# Reshaping a nanobody against a BolA-family protein

The starting design was a nanobody that sat with its CDR3 along a strand of the target and its CDR2 against a helix. The target was a putative transcriptional regulator of the BolA superfamily, from Gammaproteobacteria.

Target: MIEDIKNRLSEHFPDSDITVQGEGSHYDLQVISSAFDGVRPVKRQQMVYAAINDWIRDGALHAVNIKAISPSE

Starting nanobody: EVQLVESGGGLVQAGDSLRLSCTASGRTISNYAVAWFRQAPGKEREFVSVIRPDLGITDYADSVRGRFSISADSAKNTVYLQMNSLKPEDTAVYYCAVNLNEDSIIAKYEKDYDHWGQGTQVTVSS

This is the structural model for those sequences.
Amino acid sequence: MIEDIKNRLSEHFPDSDITVQGEGSHYDLQVISSAFDGVRPVKRQQMVYAAINDWIRDGALHAVNIKAISPSE
Amino acid sequence: EVQLVESGGGLVQAGDSLRLSCTASGRTISNYAVAWFRQAPGKEREFVSVIRPDLGITDYADSVRGRFSISADSAKNTVYLQMNSLKPEDTAVYYCAVNLNEDSIIAKYEKDYDHWGQGTQVTVSS
């Protein structure tokens, strides 16, 4: 599952540094991307969530933490 | 400290609707995951629904999807659970809980939740 999440996030944020940690259905996601430059923290979380919301809805992911970081900040 | 108070429980007949309220004090909860759990007699407490109000993100247990709707009124620091088409198997004590981790956008496990209300009884007669 970690590789699947990493691949999905890479497709949505192609110039990003992605760290995925977790086990079972609990995951911590960190995405460092210039796509977040000037973007409010809530909107950044929405952008990352949009990439994986189908897995959350399907019950594959039960607990998700998101850190979305701008490399210039 | 944050405190959660549930209300709106009661005795109804199958097919009826109820709306539960969870009002928070001591802290604004719009930027945290807030969930409803329920516990039927003799069973483990189970996840019902979650909302992250500031993100507009919601989710539901399969057993209630399509019948229950979770919403928030951030001005009132309150989360609601609208329960439609109630069934006897929905009979339980319903608990509101908040996860005080801003990074958490979805959490469906009891252990993810820091503060809990005292619960409100919902009884659905056949």
């Amino acid at each position: 599952m970690i590789e699947d999440i990493k691949n999905r996030l890479s497709e949505h944020f192609p110039d990003s540094d992605i760290t995925v940690q977790g086990e079972g259905s609990h995951y911590d996601l960190q995405v460092i991307s210039s796509a977040f430059d000037g973007v409010r923290p809530v909107k950044r979380q929405q952008m990352v969530y949009a990439a994986i919301n189908d897995w959350i809805r399907d019950g594959a992911l039960h607990a998700v933490n998101i850190k979305a970081i701008s490399p210039s900040e | 400290e944050v405190q959660l108070v549930e209300s709106g429980g009661g005795l109804v007949q199958a097919g009826d609707s109820l709306r539960l309220s969870c009002t928070a004090s001591g802290r604004t909860i719009s930027n945290y995951a807030v969930a409803w759990f329920r516990q039927a007699p003799g069973k483990e407490r189970e996840f019902v629904s979650v909302i992250r109000p500031d993100l507009g993100i919601t989710d539901y247990a399969d057993s209630v999807r399509g019948r229950f709707s979770i919403s928030a009124d951030s001005a009132k620091n309150t989360v609601y659970l609208q329960m439609n088409s109630l069934k006897p198997e929905d009979t339980a004590v319903y608990y509101c809980a908040v996860n005080l981790n801003e990074d958490s956008i979805i959490a469906k496990y009891e252990k993810d939740y820091d503060h809990w209300g005292q619960g409100t009884q919902v009884t659905v007669s056949s």

All structures and outcomes here were computed, and nothing was measured in a laboratory. Numbering runs sequentially along each chain, without an antibody scheme.

In CDR3, D103, I105, I106 and K108 made backbone hydrogen bonds along the target's H62 to I66 stretch, and D103 formed a salt bridge with target K67. In CDR2, R52, L55 and I57 met the helical face carrying target V42, Q45, Q46 and Y49. Each design was compared with the parent sequence, meaning the best so far.

## S104T and I106L

This CDR3 pair was predicted to be beneficial and became the parent sequence. S104 had only grazed the target's strand, whereas T104 hydrogen-bonded to target N65. L106 kept isoleucine's contact with target I56 and backbone bond to V64. Threonine, which suits strands, seemed the likelier contributor, though neither change was tested alone.

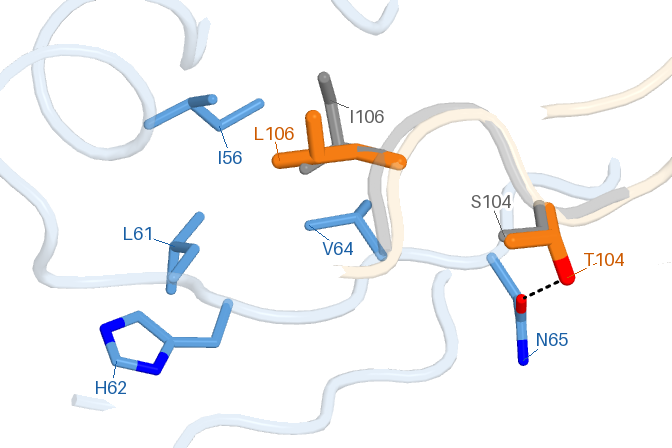
I106L and S104T near target I56, V64 and N65, with old side chains gray, new ones orange and target residues blue. These views use one predicted model apiece and draw its polar contacts as dashes; the text goes by what most predictions agree on, which may be fewer bonds.

## L55N, T104I, L106W and A107Q

Together these were predicted to be severely damaging. No reliable bound arrangement emerged, leaving no new contacts to inspect. Tryptophan may have crowded the strand, but the design also removed the leucine facing the target's helix and the hydroxyl that bonded to target N65.

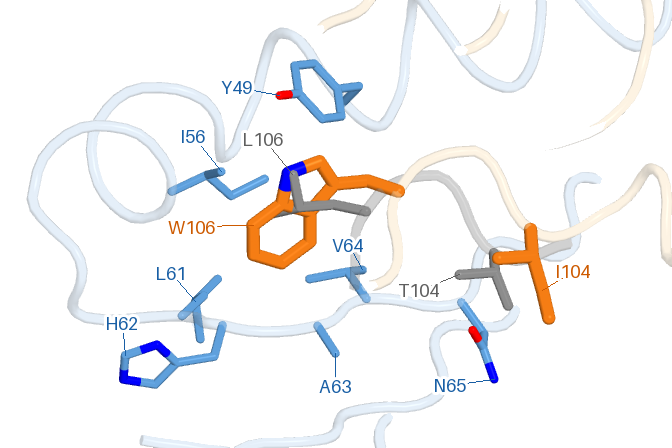
L106W and T104I with target I56, H62, V64 and N65.

## Y109P

Proline here in CDR3 was predicted to bind more tightly and was carried forward. Tyrosine had hydrogen-bonded to target H62. Proline only brushed target H26 and H62, while binder L106 settled against H62. Those contacts hardly explained the gain; proline may have steadied the loop.

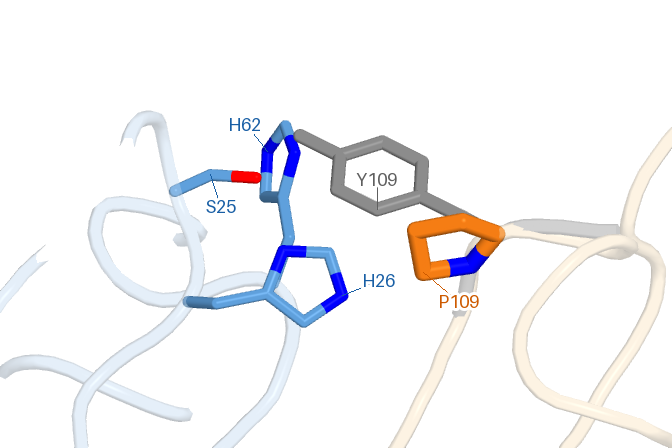
Y109P beside target S25, H26 and H62.

## N31T, E102P, T104S and L106I

This combination was predicted to be deleterious. Position 31, in CDR1, stayed off the target, and P102 preserved the backbone bond to target Q45. Position 106 traded target H62 for I56. Serine at 104 lost the hydrogen bond to target N65, a plausible but unisolated cause.

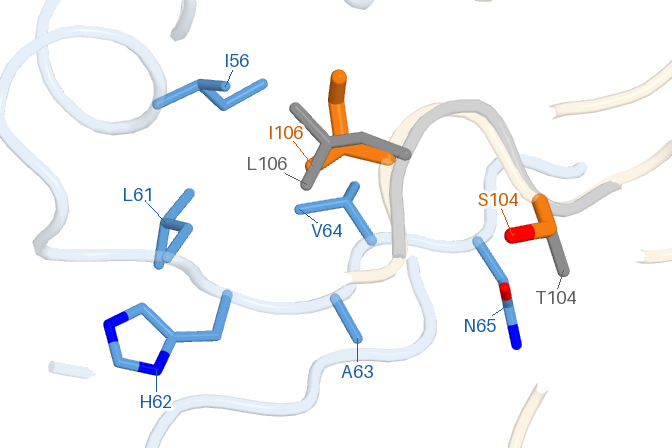
L106I and T104S near target I56, H62, V64 and N65.

## D54W

With tryptophan at this CDR2 position, the nanobody was predicted to bind more weakly. Aspartate had rested against target V42, but the larger ring only skimmed V42 and Q46, and binder L106 left target H62. The extra bulk apparently found nowhere to nestle.

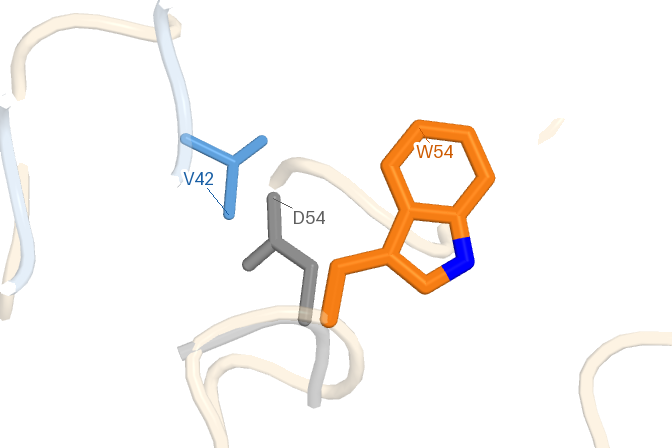
D54W next to target V42.

## E102R

Reversing this CDR3 charge was predicted to be neutral, so the parent sequence stayed. Both residues bonded to target Q45 through the backbone, which probably explained why the side chain mattered little.

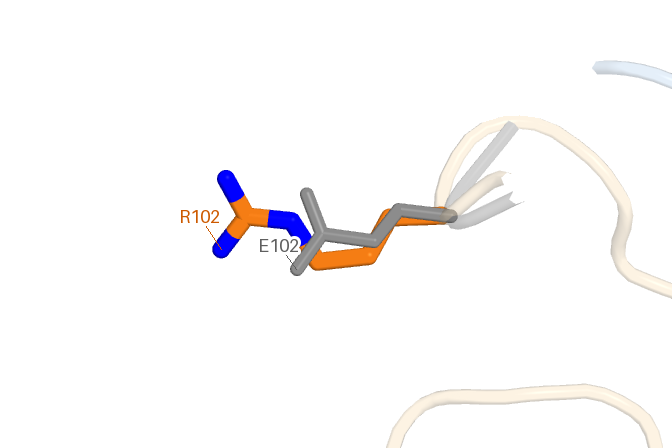
E102R, with no target residue close enough to be drawn.

## R52Y and D103R

The prediction for this pair was strongly deleterious. Tyrosine lost R52's hydrogen bond to target Q45. R103 kept the backbone bond to target I66, but replaced the salt bridge with a positive charge beside target K67. Repulsion and the missing hydrogen bond could both have contributed.

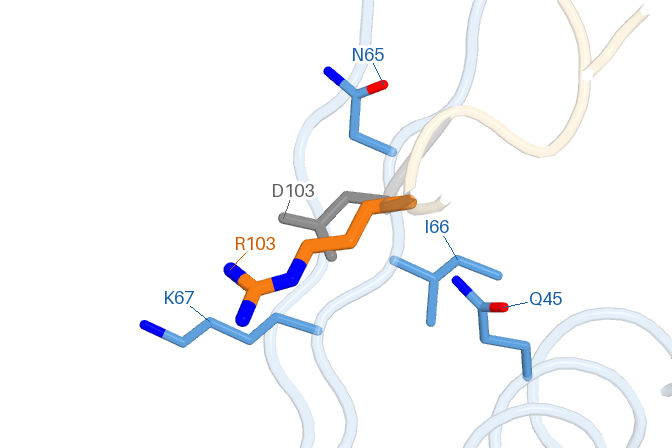
D103R with target Q45, N65, I66 and K67.

## I57M, L106V, K108Q and D112N

This design was predicted to bind far more weakly. M57 still touched target Y49, and V106 and Q108 retained their backbone bonds. However, N112 lost the hydrogen bond that D112 had made to target H26, and binder I105 slipped off target Y49 and V64. No single change could be blamed.

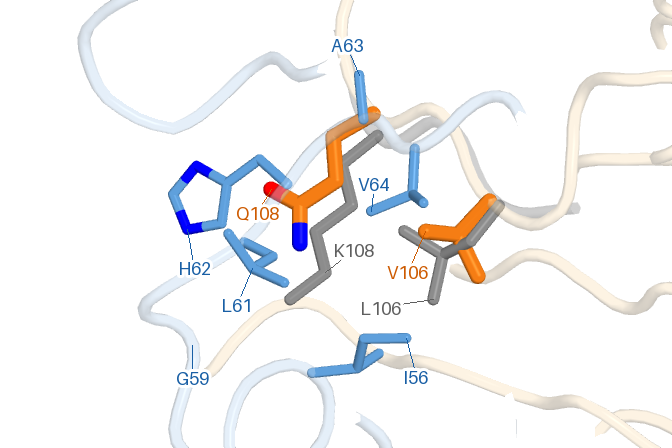
L106V and K108Q near target I56, H62, A63 and V64.

## N31P and L106I

These were predicted to be tolerated, without displacing the parent sequence. Position 31 again made no lasting contact. I106 leaned toward target I56 instead of H62 and kept its backbone bond to V64, suggesting that leucine and isoleucine were roughly interchangeable here.

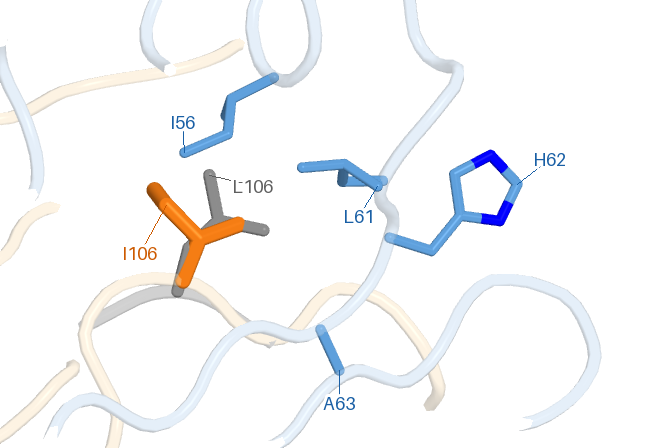
L106I among target I56, L61, H62 and A63.

## D54G, I57L, D103L and P109D

The net effect was predicted to be neutral, and none was kept. G54 largely let go of target V42, while L57 still met Y49. L103 gave up the salt bridge but lay against target I66 and K67, and D109 gained hydrogen bonds to target H26 and H62. Gains may have offset losses.

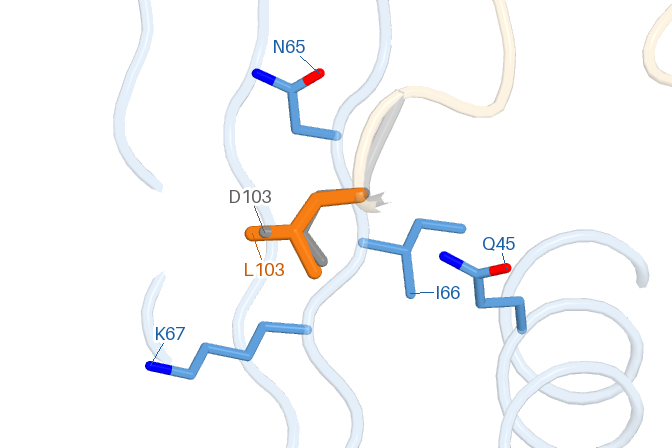
D103L beside target Q45, N65, I66 and K67.

## K108E

This CDR3 charge reversal was predicted to be highly damaging. Glutamate still touched target H62 but lost lysine's backbone bond to it, and binder I105 left target Y49. Lysine had formed no salt bridge with the target, so the cost may have come through a shifted loop.

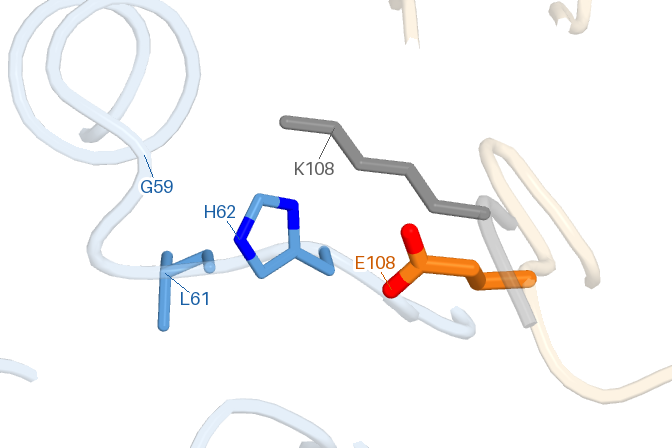
K108E near target G59, L61 and H62.

## I105F

Phenylalanine was predicted to be severely deleterious, and the complex could no longer be modelled with confidence. Isoleucine had fitted among target Y49, V64 and I66 while its backbone bonded to V64. That hydrophobic recess between helix and strand was probably too tight for an aromatic ring.

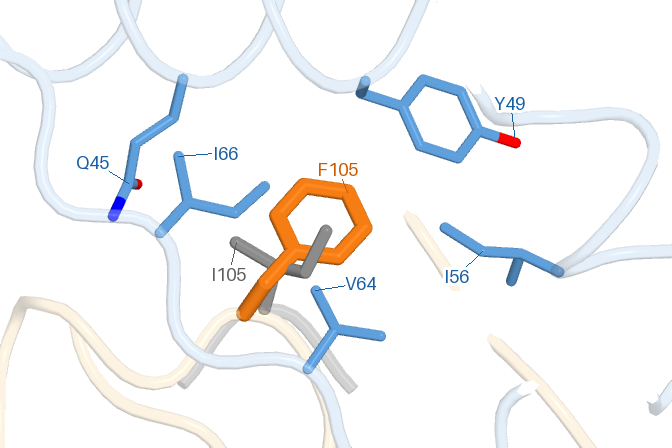
I105F with target Q45, Y49, I56, V64 and I66.

## D59E, D103P, L106A and K108R

Weaker binding was predicted for this set. In CDR2, the longer E59 gained a hydrogen bond to target Y49 and reached I56 and R57. The backbone bonds at 103, 106 and 108 survived, but P103 lost the salt bridge to target K67 and A106 lost leucine's contact with target H62. Those losses perhaps outweighed the additions.

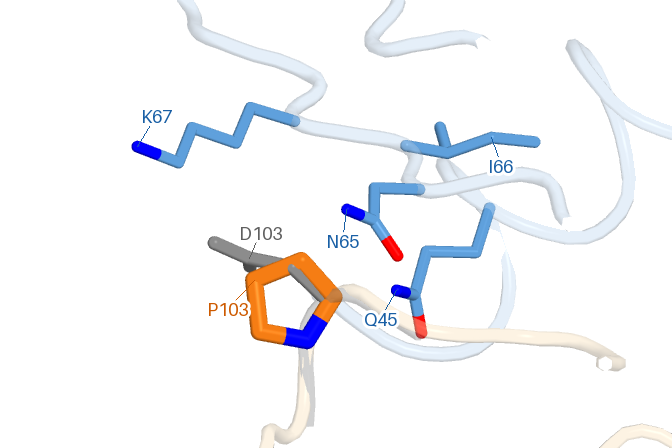
D103P alongside target Q45, N65, I66 and K67.

## L106R and K108Y

These CDR3 changes were predicted to be very damaging. Both new residues hydrogen-bonded to the backbone of target H62, but the original backbone pairing with target V64 and H62 at these positions disappeared. The new bonds appeared to be poor substitutes.

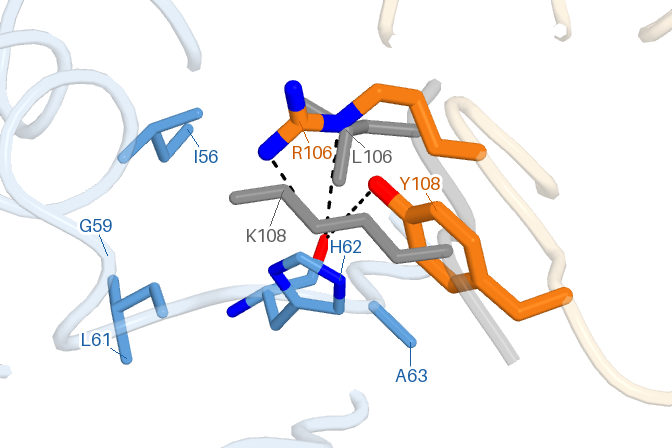
L106R and K108Y near target I56, L61, H62 and A63.

## A33V, I105V, L106I and D112E

This design was predicted to be advantageous and became the parent sequence. V33, in CDR1, stayed off the target. V105 kept the contacts with target Y49, V64 and I66 and added Q45, while I106 moved from target H62 to I56, A63 and V64. The longer E112 held the bond to target H26 and also reached A63. Compact branched residues may have seated the loop better, but the credit belonged to the group.

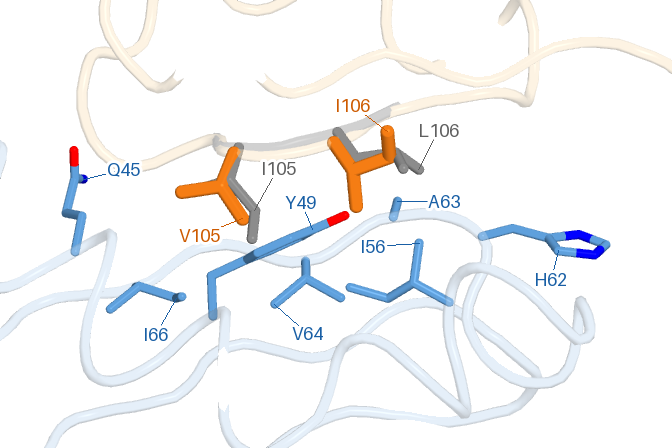
I105V and L106I among target Q45, Y49, I56, A63, V64 and I66.

## T104I

Isoleucine was predicted to be deleterious here. It touched target N65 but could not replace threonine's hydrogen bond, and neighbouring D103 lost its salt bridge to target K67. Since both side chains branch near the backbone, this single change suggested that the hydroxyl mattered.

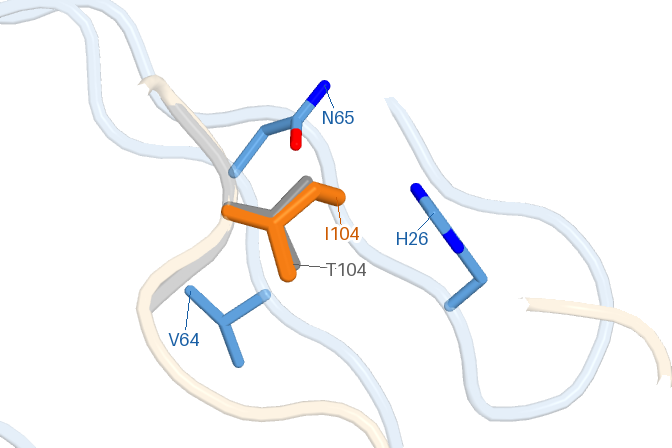
T104I beside target H26, V64 and N65.

## L55N and K108I

Much weaker binding was predicted for this pair. N55 kept touching target V42 and Q46 and added hydrogen bonds to Q45 and Q46, and I108 retained the backbone bond to target H62. Binder V105 lost target Y49, but the contacts did not readily explain so large a drop.

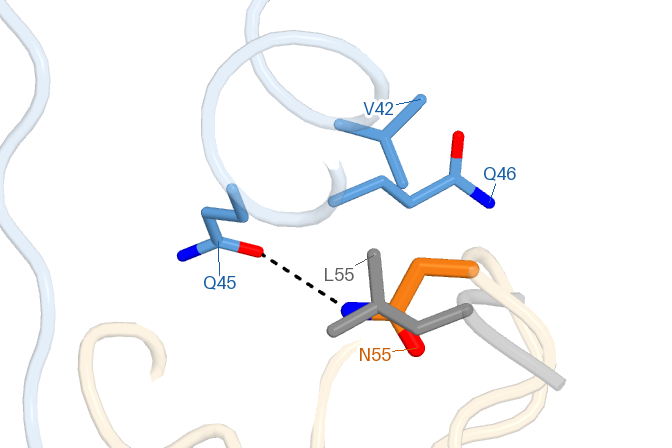
L55N against target V42, Q45 and Q46.

## What this target wants from a binder

The best design carried A33V, S104T, I105V, Y109P and D112E, with position 106 back at isoleucine. It was predicted to bind far more tightly than the start, through a confidently modelled interface.

Best design: EVQLVESGGGLVQAGDSLRLSCTASGRTISNYVVAWFRQAPGKEREFVSVIRPDLGITDYADSVRGRFSISADSAKNTVYLQMNSLKPEDTAVYYCAVNLNEDTVIAKPEKEYDHWGQGTQVTVSS

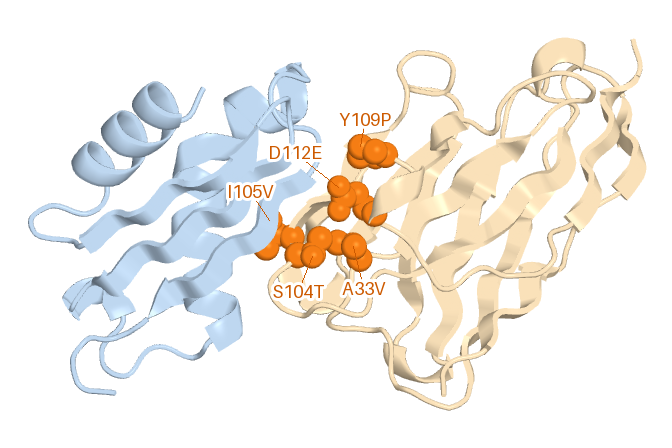
The whole final complex, with the target pale blue, the binder pale orange and side chains that differ from the start as orange spheres.

The predictions favored a CDR3 whose backbone paired with target H62, V64 and I66. Along it, they favored valine or isoleucine at 105 in the hydrophobic recess, isoleucine or leucine at 106, and threonine at 104 facing target N65. Proline suited 109, and an acid at 112 reached target H26. D103 complemented target K67, although one combination tolerated leucine there. Every design that replaced K108 fared worse, but only glutamate was tested alone.

In CDR2, the favored designs kept R52 bonded to target Q45, with aliphatic residues at 55 and 57 against the helix. Binder positions 31 and 102 appeared more forgiving.

The predictions argued against large aromatics at 54 or 105, isoleucine at 104 and glutamate at 108. With less certainty, because other changes came along, they also disfavored a positive charge at 103, asparagine at 55 and tryptophan or arginine at 106.